Nanobody design against ribosome-binding factor A from the Parcubacteria group

Target: MSRRTEQVNSLLREQIGRFLLSNFETSPGVLVTITRVAAAPDLREAKVYISVLPENTRGSILEGLRKAAPEIRRLLYRDMETHAVPNLIFAIDQAEVQASNVEHLLDSLQDIK

Starting nanobody, numbered sequentially like the target: QVQLVESGGGSVQAGGSLRLSCAASGNITSSYLIGWFRQAPGKEREGVAALWWGDGKTYYADSVKGRFTVSLDNAKNTVYLQMNSLKPEDTALYYCAAMLFSERGIRRGAVVVLYWGQGTQVTVSA

Predicted structure:
Amino acid sequence: MSRRTEQVNSLLREQIGRFLLSNFETSPGVLVTITRVAAAPDLREAKVYISVLPENTRGSILEGLRKAAPEIRRLLYRDMETHAVPNLIFAIDQAEVQASNVEHLLDSLQDIK
Amino acid sequence: QVQLVESGGGSVQAGGSLRLSCAASGNITSSYLIGWFRQAPGKEREGVAALWWGDGKTYYADSVKGRFTVSLDNAKNTVYLQMNSLKPEDTALYYCAAMLFSERGIRRGAVVVLYWGQGTQVTVSA
Repeated sequence: MSRRTEQVNSLLREQIGRFLLSNFETSPGVLVTITRVAAAPDLREAKVYISVLPENTRGSILEGLRKAAPEIRRLLYRDMETHAVPNLIFAIDQAEVQASNVEHLLDSLQDIK
Repeated sequence: QVQLVESGGGSVQAGGSLRLSCAASGNITSSYLIGWFRQAPGKEREGVAALWWGDGKTYYADSVKGRFTVSLDNAKNTVYLQMNSLKPEDTALYYCAAMLFSERGIRRGAVVVLYWGQGTQVTVSA
């Protein structure tokens, strides 16, 4: 993996994560993990693998990301030093990461604020 | 790019103590929340404690308040979970995670995890 590809993957991961936080904040109790970002060597495409909990929200989150892909790319274009922003291909990660629930931790965070 | 590696797990009798470490490689920004999660056999993974990298604020689940303490060693880029007065129900695989979280208080929006660790096993015997 080239240094340029690694840098793009890291930037994409963080920027996609920030987009999710800002644009899907109306989905309480949902946990999204960006498990892998794999930009192609020519930077024309990047595969973004996610895990979503609870499982019954996967379809909604994935569809929302796919519909928002052009907007996500526009935001990334503004933040990147290059004019080559990859097309984003979102997929559910099939890796066996056990389901997680942050419900109790989230309640504690709210109480402290 | 960030990698998280947990360590410090092991077996201990009820009432004992363990300290878990979450060593982070790469650049951790002040906007990251570092959280500890655990997953017992046959149960869902649950949040245990968290620390805000920037200002060091800490957060705890009700089930561990007073027994667990999370802390940060900036020089080593390592977050610790000190677990005291351990109980058999604390037995689980413990994970650390780097997360983005909104501090906007009133809303409980989606939580976004950028990086998960591999986990470290804690076993507490009666």

All structures and binding outcomes here are computed, not measured.

Trial 1. For this binder, I106T/G109M/Y115I is predicted to hinder binding severely. In the starting design, our first incumbent, these CDR3 residues differ in role: Y115 rests against target R13, while I106 and G109 only graze the surface. The variant cannot be placed reliably, so no single swap can be blamed.

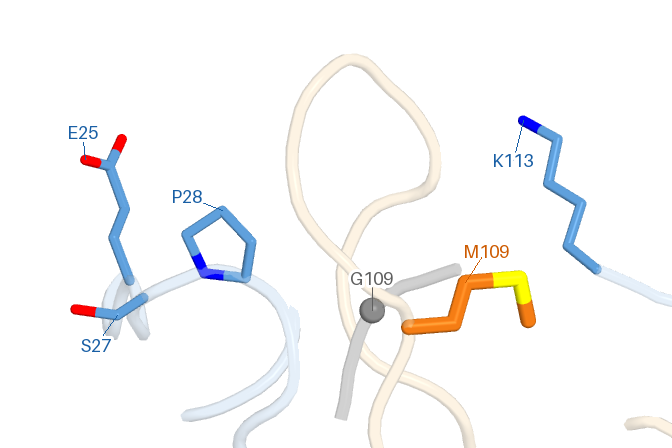
G109M near target E25, S27, P28 and K113, with the old side chain gray, the new one orange and target residues blue. Throughout, dashed lines are the polar contacts of just the one model drawn; the discussion ignores those that don't recur across predictions.

Trial 2. In the L100Y/A110L/V113I variant, predicted recognition of the target is far poorer, with no trustworthy complex. In the incumbent's CDR3, L100 lies against target G17 and R18, A110 meets target V30, and V113 pairs its backbone with target V32 and I34. All three swaps add bulk at existing contacts.

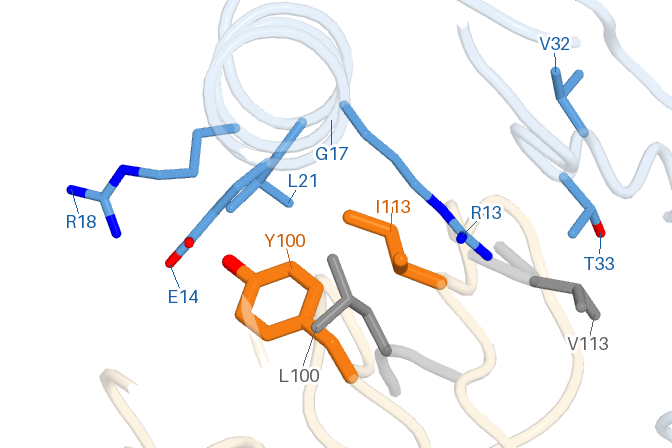
V113I and L100Y with target R13, G17, R18, V32 and T33.

Trial 3. F101Y/V112L presumably makes the binder far inferior to the incumbent, and its placement becomes uncertain. CDR3's F101 is peripheral, but V112 nestles against target G17, L20 and L21, where the longer leucine may not fit.

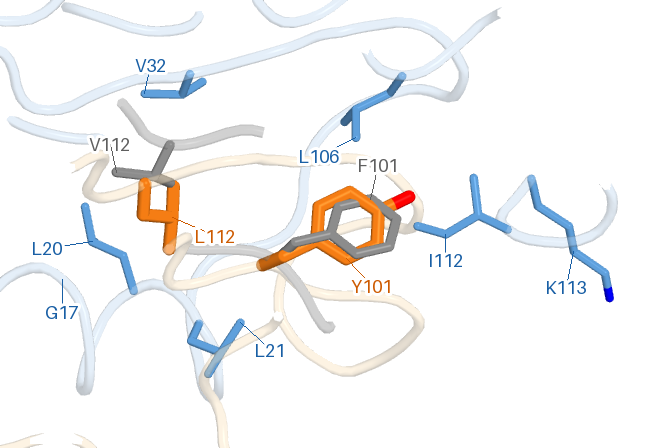
V112L and F101Y with target G17, L20, L21 and L106.

Trial 4. Under S102R/R108Q/V112T, modelled binding is much worse, without a dependable structure. S102 and R108 only skim the target. Threonine keeps the shape of V112 but brings a hydroxyl to a greasy patch, a plausible cost.

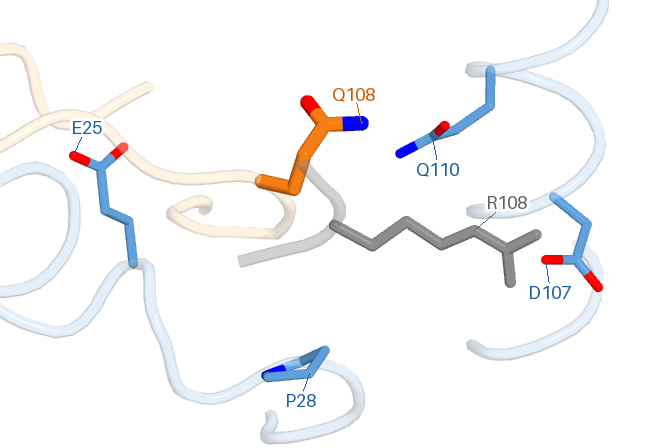
R108Q, laid onto the incumbent's pose, near target E25 and P28.

Trial 5. The R104V/G109E mutant looks like a step backward in predicted binding. Binder position 104 makes no steady contact either way, while 109 goes from brushing target E25 and S27 to brushing target G29. Framework E44 loses its hydrogen bond to target N101, though it gains contacts nearby. An added acid near target E25 may be unwelcome.

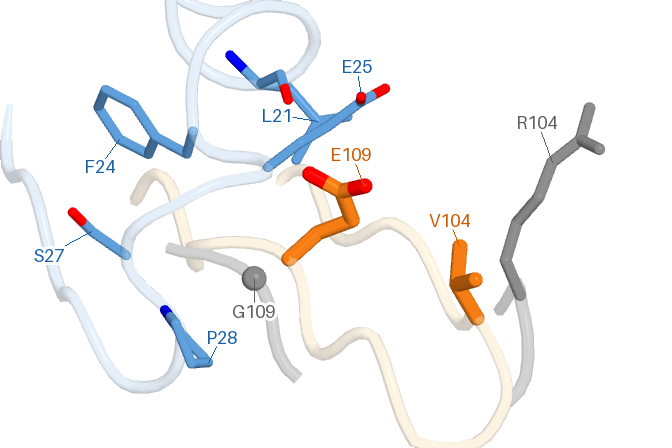
G109E and R104V with target F24, E25, S27 and P28.

Trial 6. For this binder, S31T/I106R is predicted to be binding-neutral. In CDR1, threonine preserves serine's hydrogen bond to target R18. The formerly marginal position 106 gains a salt bridge with target E25, but binder V111 loses its backbone bonds to target V30 and V32. Gain and loss may cancel, and the incumbent stays.

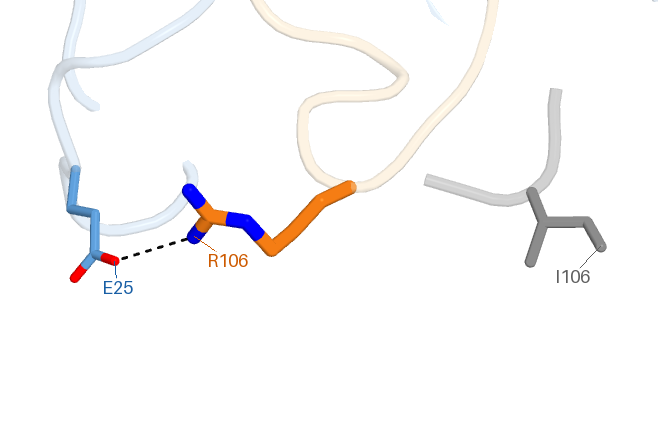
I106R beside target E25, with the old binder laid onto the new pose.

Trial 7. In the T29P/L100F/R108D variant, computed recognition is far poorer, and no clear binding mode emerges. CDR1's T29 and CDR3's R108 make only glancing contacts, yet proline restricts the backbone and aspartate reverses a charge near target E25. Phenylalanine may also suit target G17 and R18 less well than leucine.

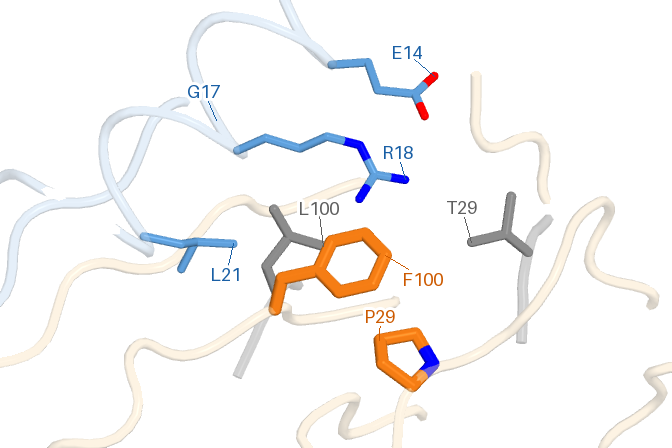
L100F and T29P with target E14, G17, R18 and L21.

Trial 8. I106K/V112L/L114I presumably leaves the binder far inferior, with no credible docking. Besides changing marginal I106, it repeats V112L and alters L114, which leans on target R13 and hydrogen-bonds to it through the backbone. Isoleucine branches closer to that backbone and could disturb the arrangement.

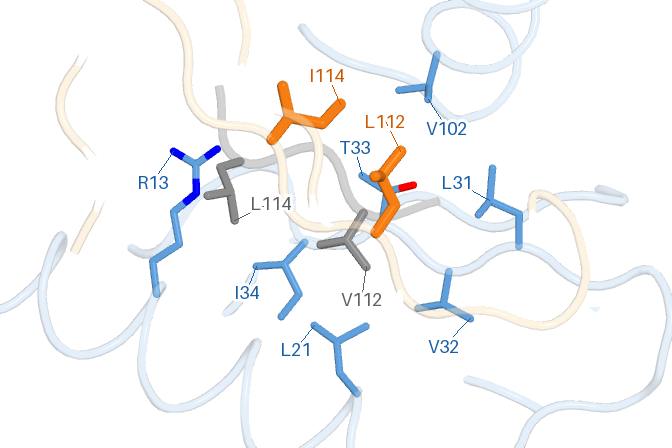
V112L and L114I with target R13, L21, V32 and I34.

Trial 9. Under E103S/V113T, predicted binding is much worse, and the complex is uncertain. E103 scarcely reaches target K113, though some charge attraction may be lost. V113 sits against target T33 within the strand pairing, which may favor a nonpolar side chain.

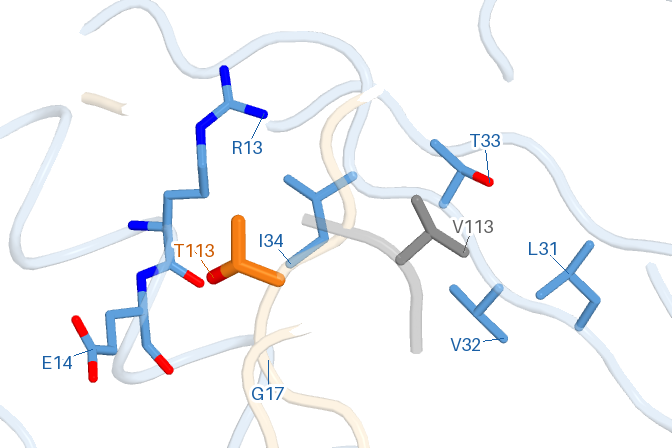
V113T, laid onto the incumbent's pose, with target V32, T33 and I34.

Trial 10. The E103I/R108V/L114Y mutant looks like a large step backward in the model, which cannot position it reliably. Two charged residues at the interface's edge turn hydrophobic, and a bulky ring replaces the leucine against target R13. Either kind of change could be responsible.

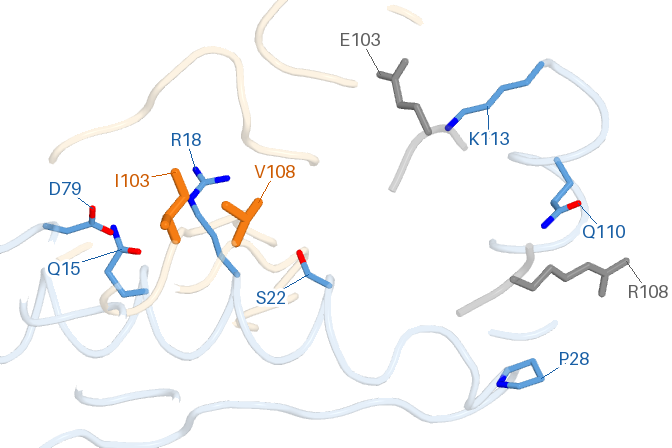
R108V and E103I, laid onto the incumbent's pose, with target R18, P28, Q110 and K113.

Trial 11. For this binder, K57R/A110L is predicted to help binding. CDR2 position 57 has no steady contact before or after. A110 met only target V30, whereas leucine also reaches target L21, probably filling hydrophobic space. Evidently A110L, also present in trial 2, is not harmful in itself. Both swaps enter the new incumbent.

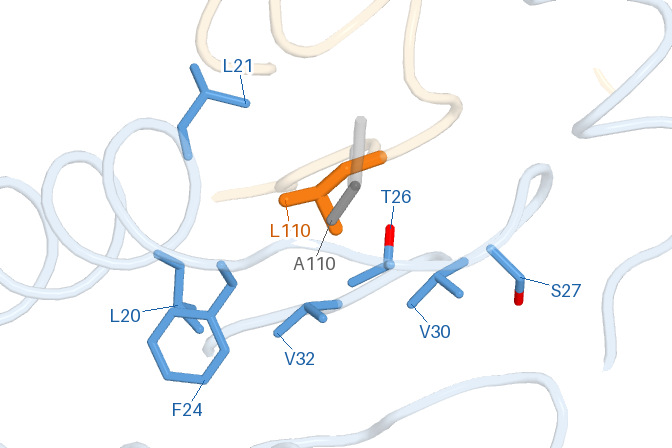
A110L with target L20, L21, V30 and V32.

Trial 12. In the R57K/R107T/V113I variant, predicted recognition is intact. Binder positions 57 and 107 stay clear of the target. I113 keeps valine's backbone bonds and lies against target L31 and T33, so isoleucine is tolerated here. Reverting 57 without evident cost also points toward L110 as the source of the earlier gain. The incumbent stays.

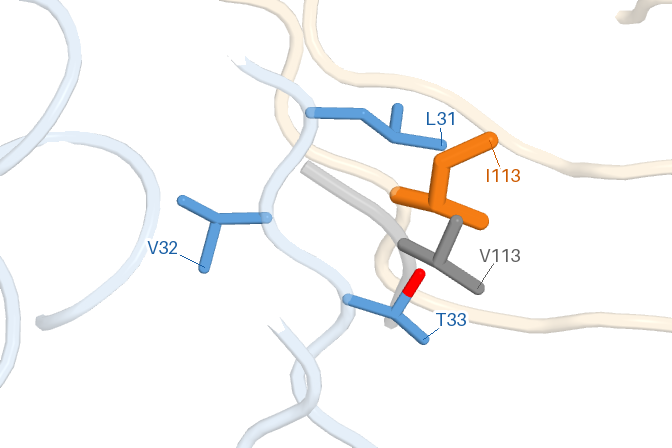
V113I with target L31, V32 and T33.

Trial 13. L100D/L110P presumably makes the binder far inferior, and no convincing complex forms. Both leucines touch target L21 in the incumbent. Aspartate puts charge on that nonpolar surface, while proline removes leucine's reach and constrains the backbone beside the paired strand.

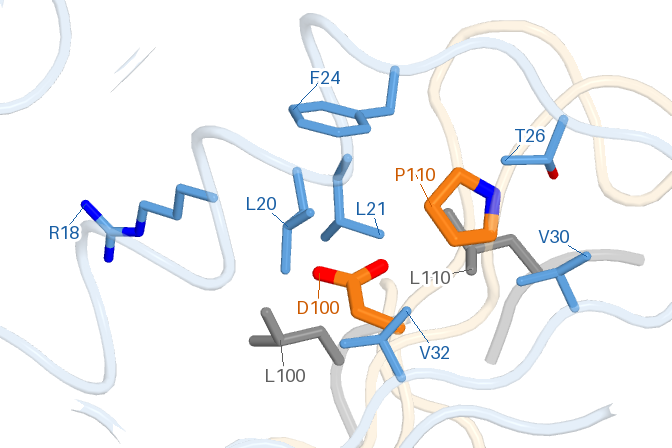
L110P and L100D with target R18, L20, L21 and V30.

Trial 14. Under S31G/Y59V, modelled binding is essentially unaffected. Glycine gives up the hydrogen bond to target R18, and binder Y32 no longer rests on target E14. In CDR2, valine retains tyrosine's contacts with target L109 and I112 and adds target L105 and S108, perhaps compensating. Neither swap is kept.

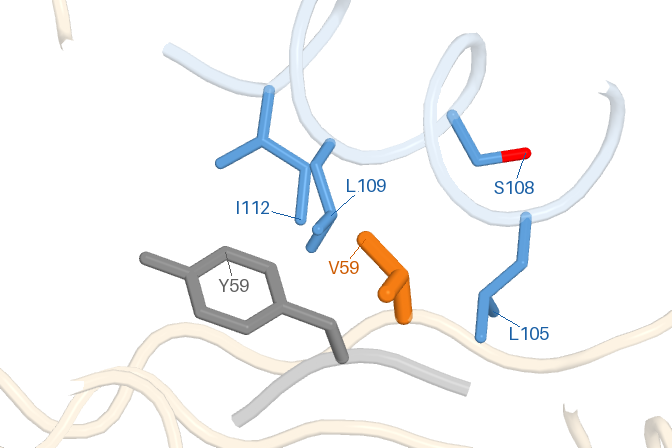
Y59V with target L105, S108, L109 and I112.

Trial 15. The L100H/F101P mutant looks like a large step backward in predicted binding. Histidine keeps leucine's neighbors and even hydrogen-bonds to the backbone of target E14 and R18. However, P101 loses phenylalanine's light touch on target L21, and binder S31 loses its bond to target R18. New hydrogen bonds need not repay a more polar or distorted loop.

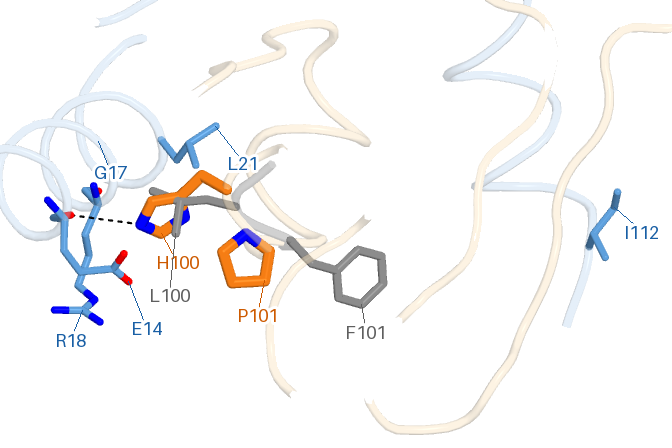
L100H and F101P with target E14, G17, R18 and L21.

Trial 16. For this binder, T29S/S31T/R107H is predicted to help binding. Position 29 still only brushes target R18, T31 keeps serine's hydrogen bond to it, and 107 remains out of steady contact. The contacts do not explain the gain. All three swaps pass into the new incumbent.

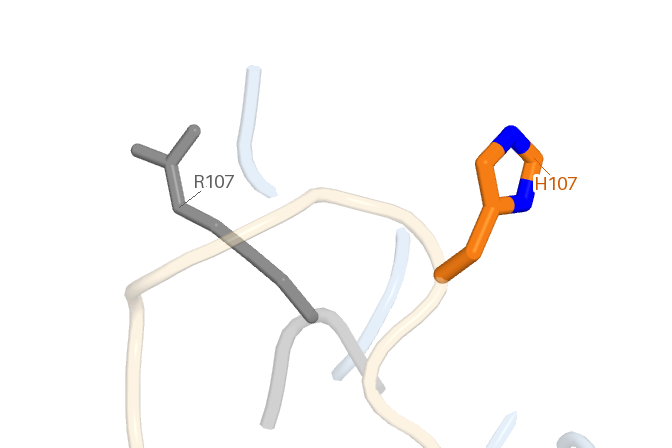
R107H, with the old binder laid onto the new pose and no target residue close enough to draw.

Trial 17. In the T31N/V113I variant, computed recognition is far poorer. I113 reproduces valine's contacts, while N31 loses the hydrogen bond to target R18. Since trial 12 tolerated V113I, asparagine is the likelier cause. Yet trial 14 lost the same bond without net harm, so the bond alone is an incomplete explanation.

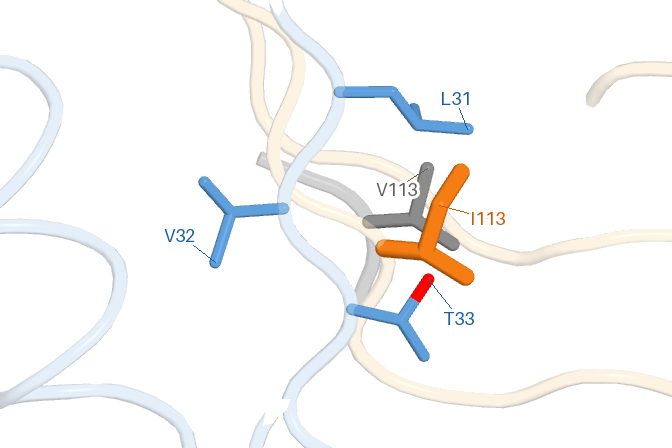
V113I beside target L31, V32 and T33.

Trial 18. S102Y/L110W/Y115E presumably makes the binder far inferior. Y102 presses on target L21, which serine only grazed. W110 trades target V30 for T26, I34 and L65 and bonds to the backbone of target F24, while E115 largely gives up tyrosine's contact with target R13. The binder shifts, and L100 leaves target G17, suggesting that the added bulk displaces the loop.

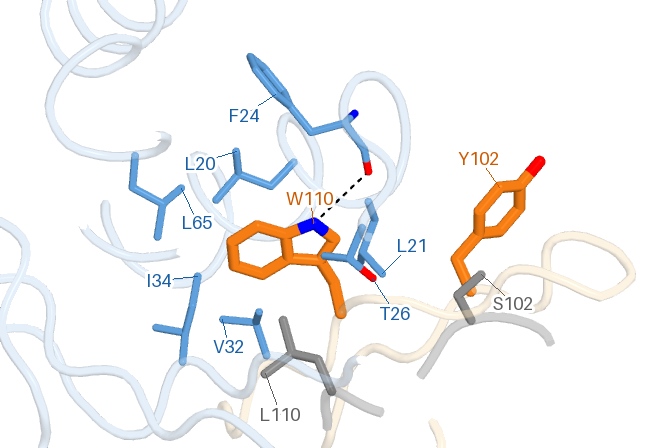
L110W and S102Y with target L20, L21, F24, T26, I34 and L65, the old binder laid onto the new pose.

Trial 19. Under L100Y/L114G, predicted binding is much worse, with no reliable placement. Tyrosine again replaces the leucine against target G17, R18 and L21. Glycine removes the side chain resting on target R13 and probably loosens the strand.

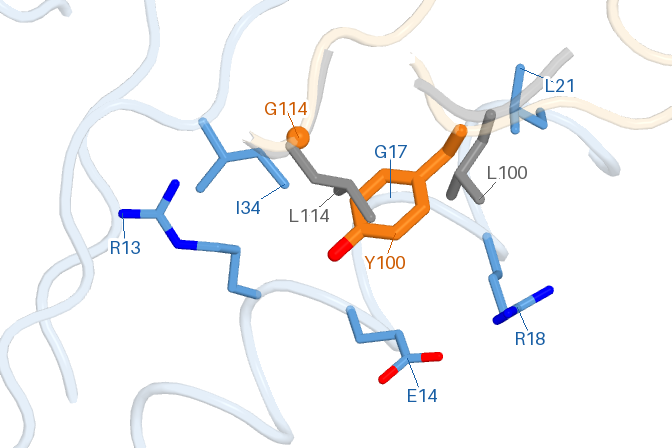
L100Y and L114G with target R13, G17, R18 and L21.

The best design is the incumbent from trial 16, carrying T29S/S31T/K57R/R107H/A110L. It has a confidently modelled interface and is predicted to bind far better than the start.

Final sequence: QVQLVESGGGSVQAGGSLRLSCAASGNISSTYLIGWFRQAPGKEREGVAALWWGDGRTYYADSVKGRFTVSLDNAKNTVYLQMNSLKPEDTALYYCAAMLFSERGIHRGLVVVLYWGQGTQVTVSA

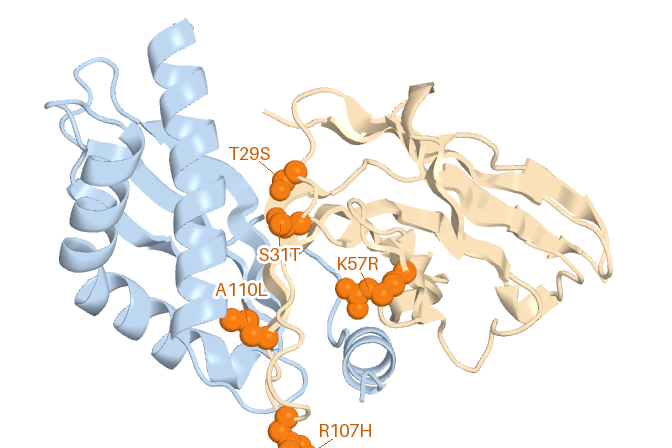
The final complex, with the target pale blue, the binder pale orange and side chains that differ from the start as orange spheres.

The predictions favor a CDR3 that pairs as a strand, through binder G109, V111 and V113, with target G29 to I34. Beside it, target L20, L21, V30 and V32 appear to want a medium hydrophobic side chain, supplied by L110. The favored pattern also keeps valine at 112, valine or possibly isoleucine at 113, leucine at 100 against target G17, R18 and L21, and L114 and Y115 against target R13. Around this core, threonine or serine at 31 hydrogen-bonds to target R18, binder Y32 meets target E14, and binder L33, F37, Y59 and F101 cover the target helix around L105 and L109.

The predictions disfavor aromatic or charged replacements at 100, tryptophan or proline at 110, asparagine at 31, and polar side chains at 112 or 113. Every variant altering 100, 109, 112, 114 or 115 fares worse in the model, although swaps always come in groups, so each individual warning is an inference.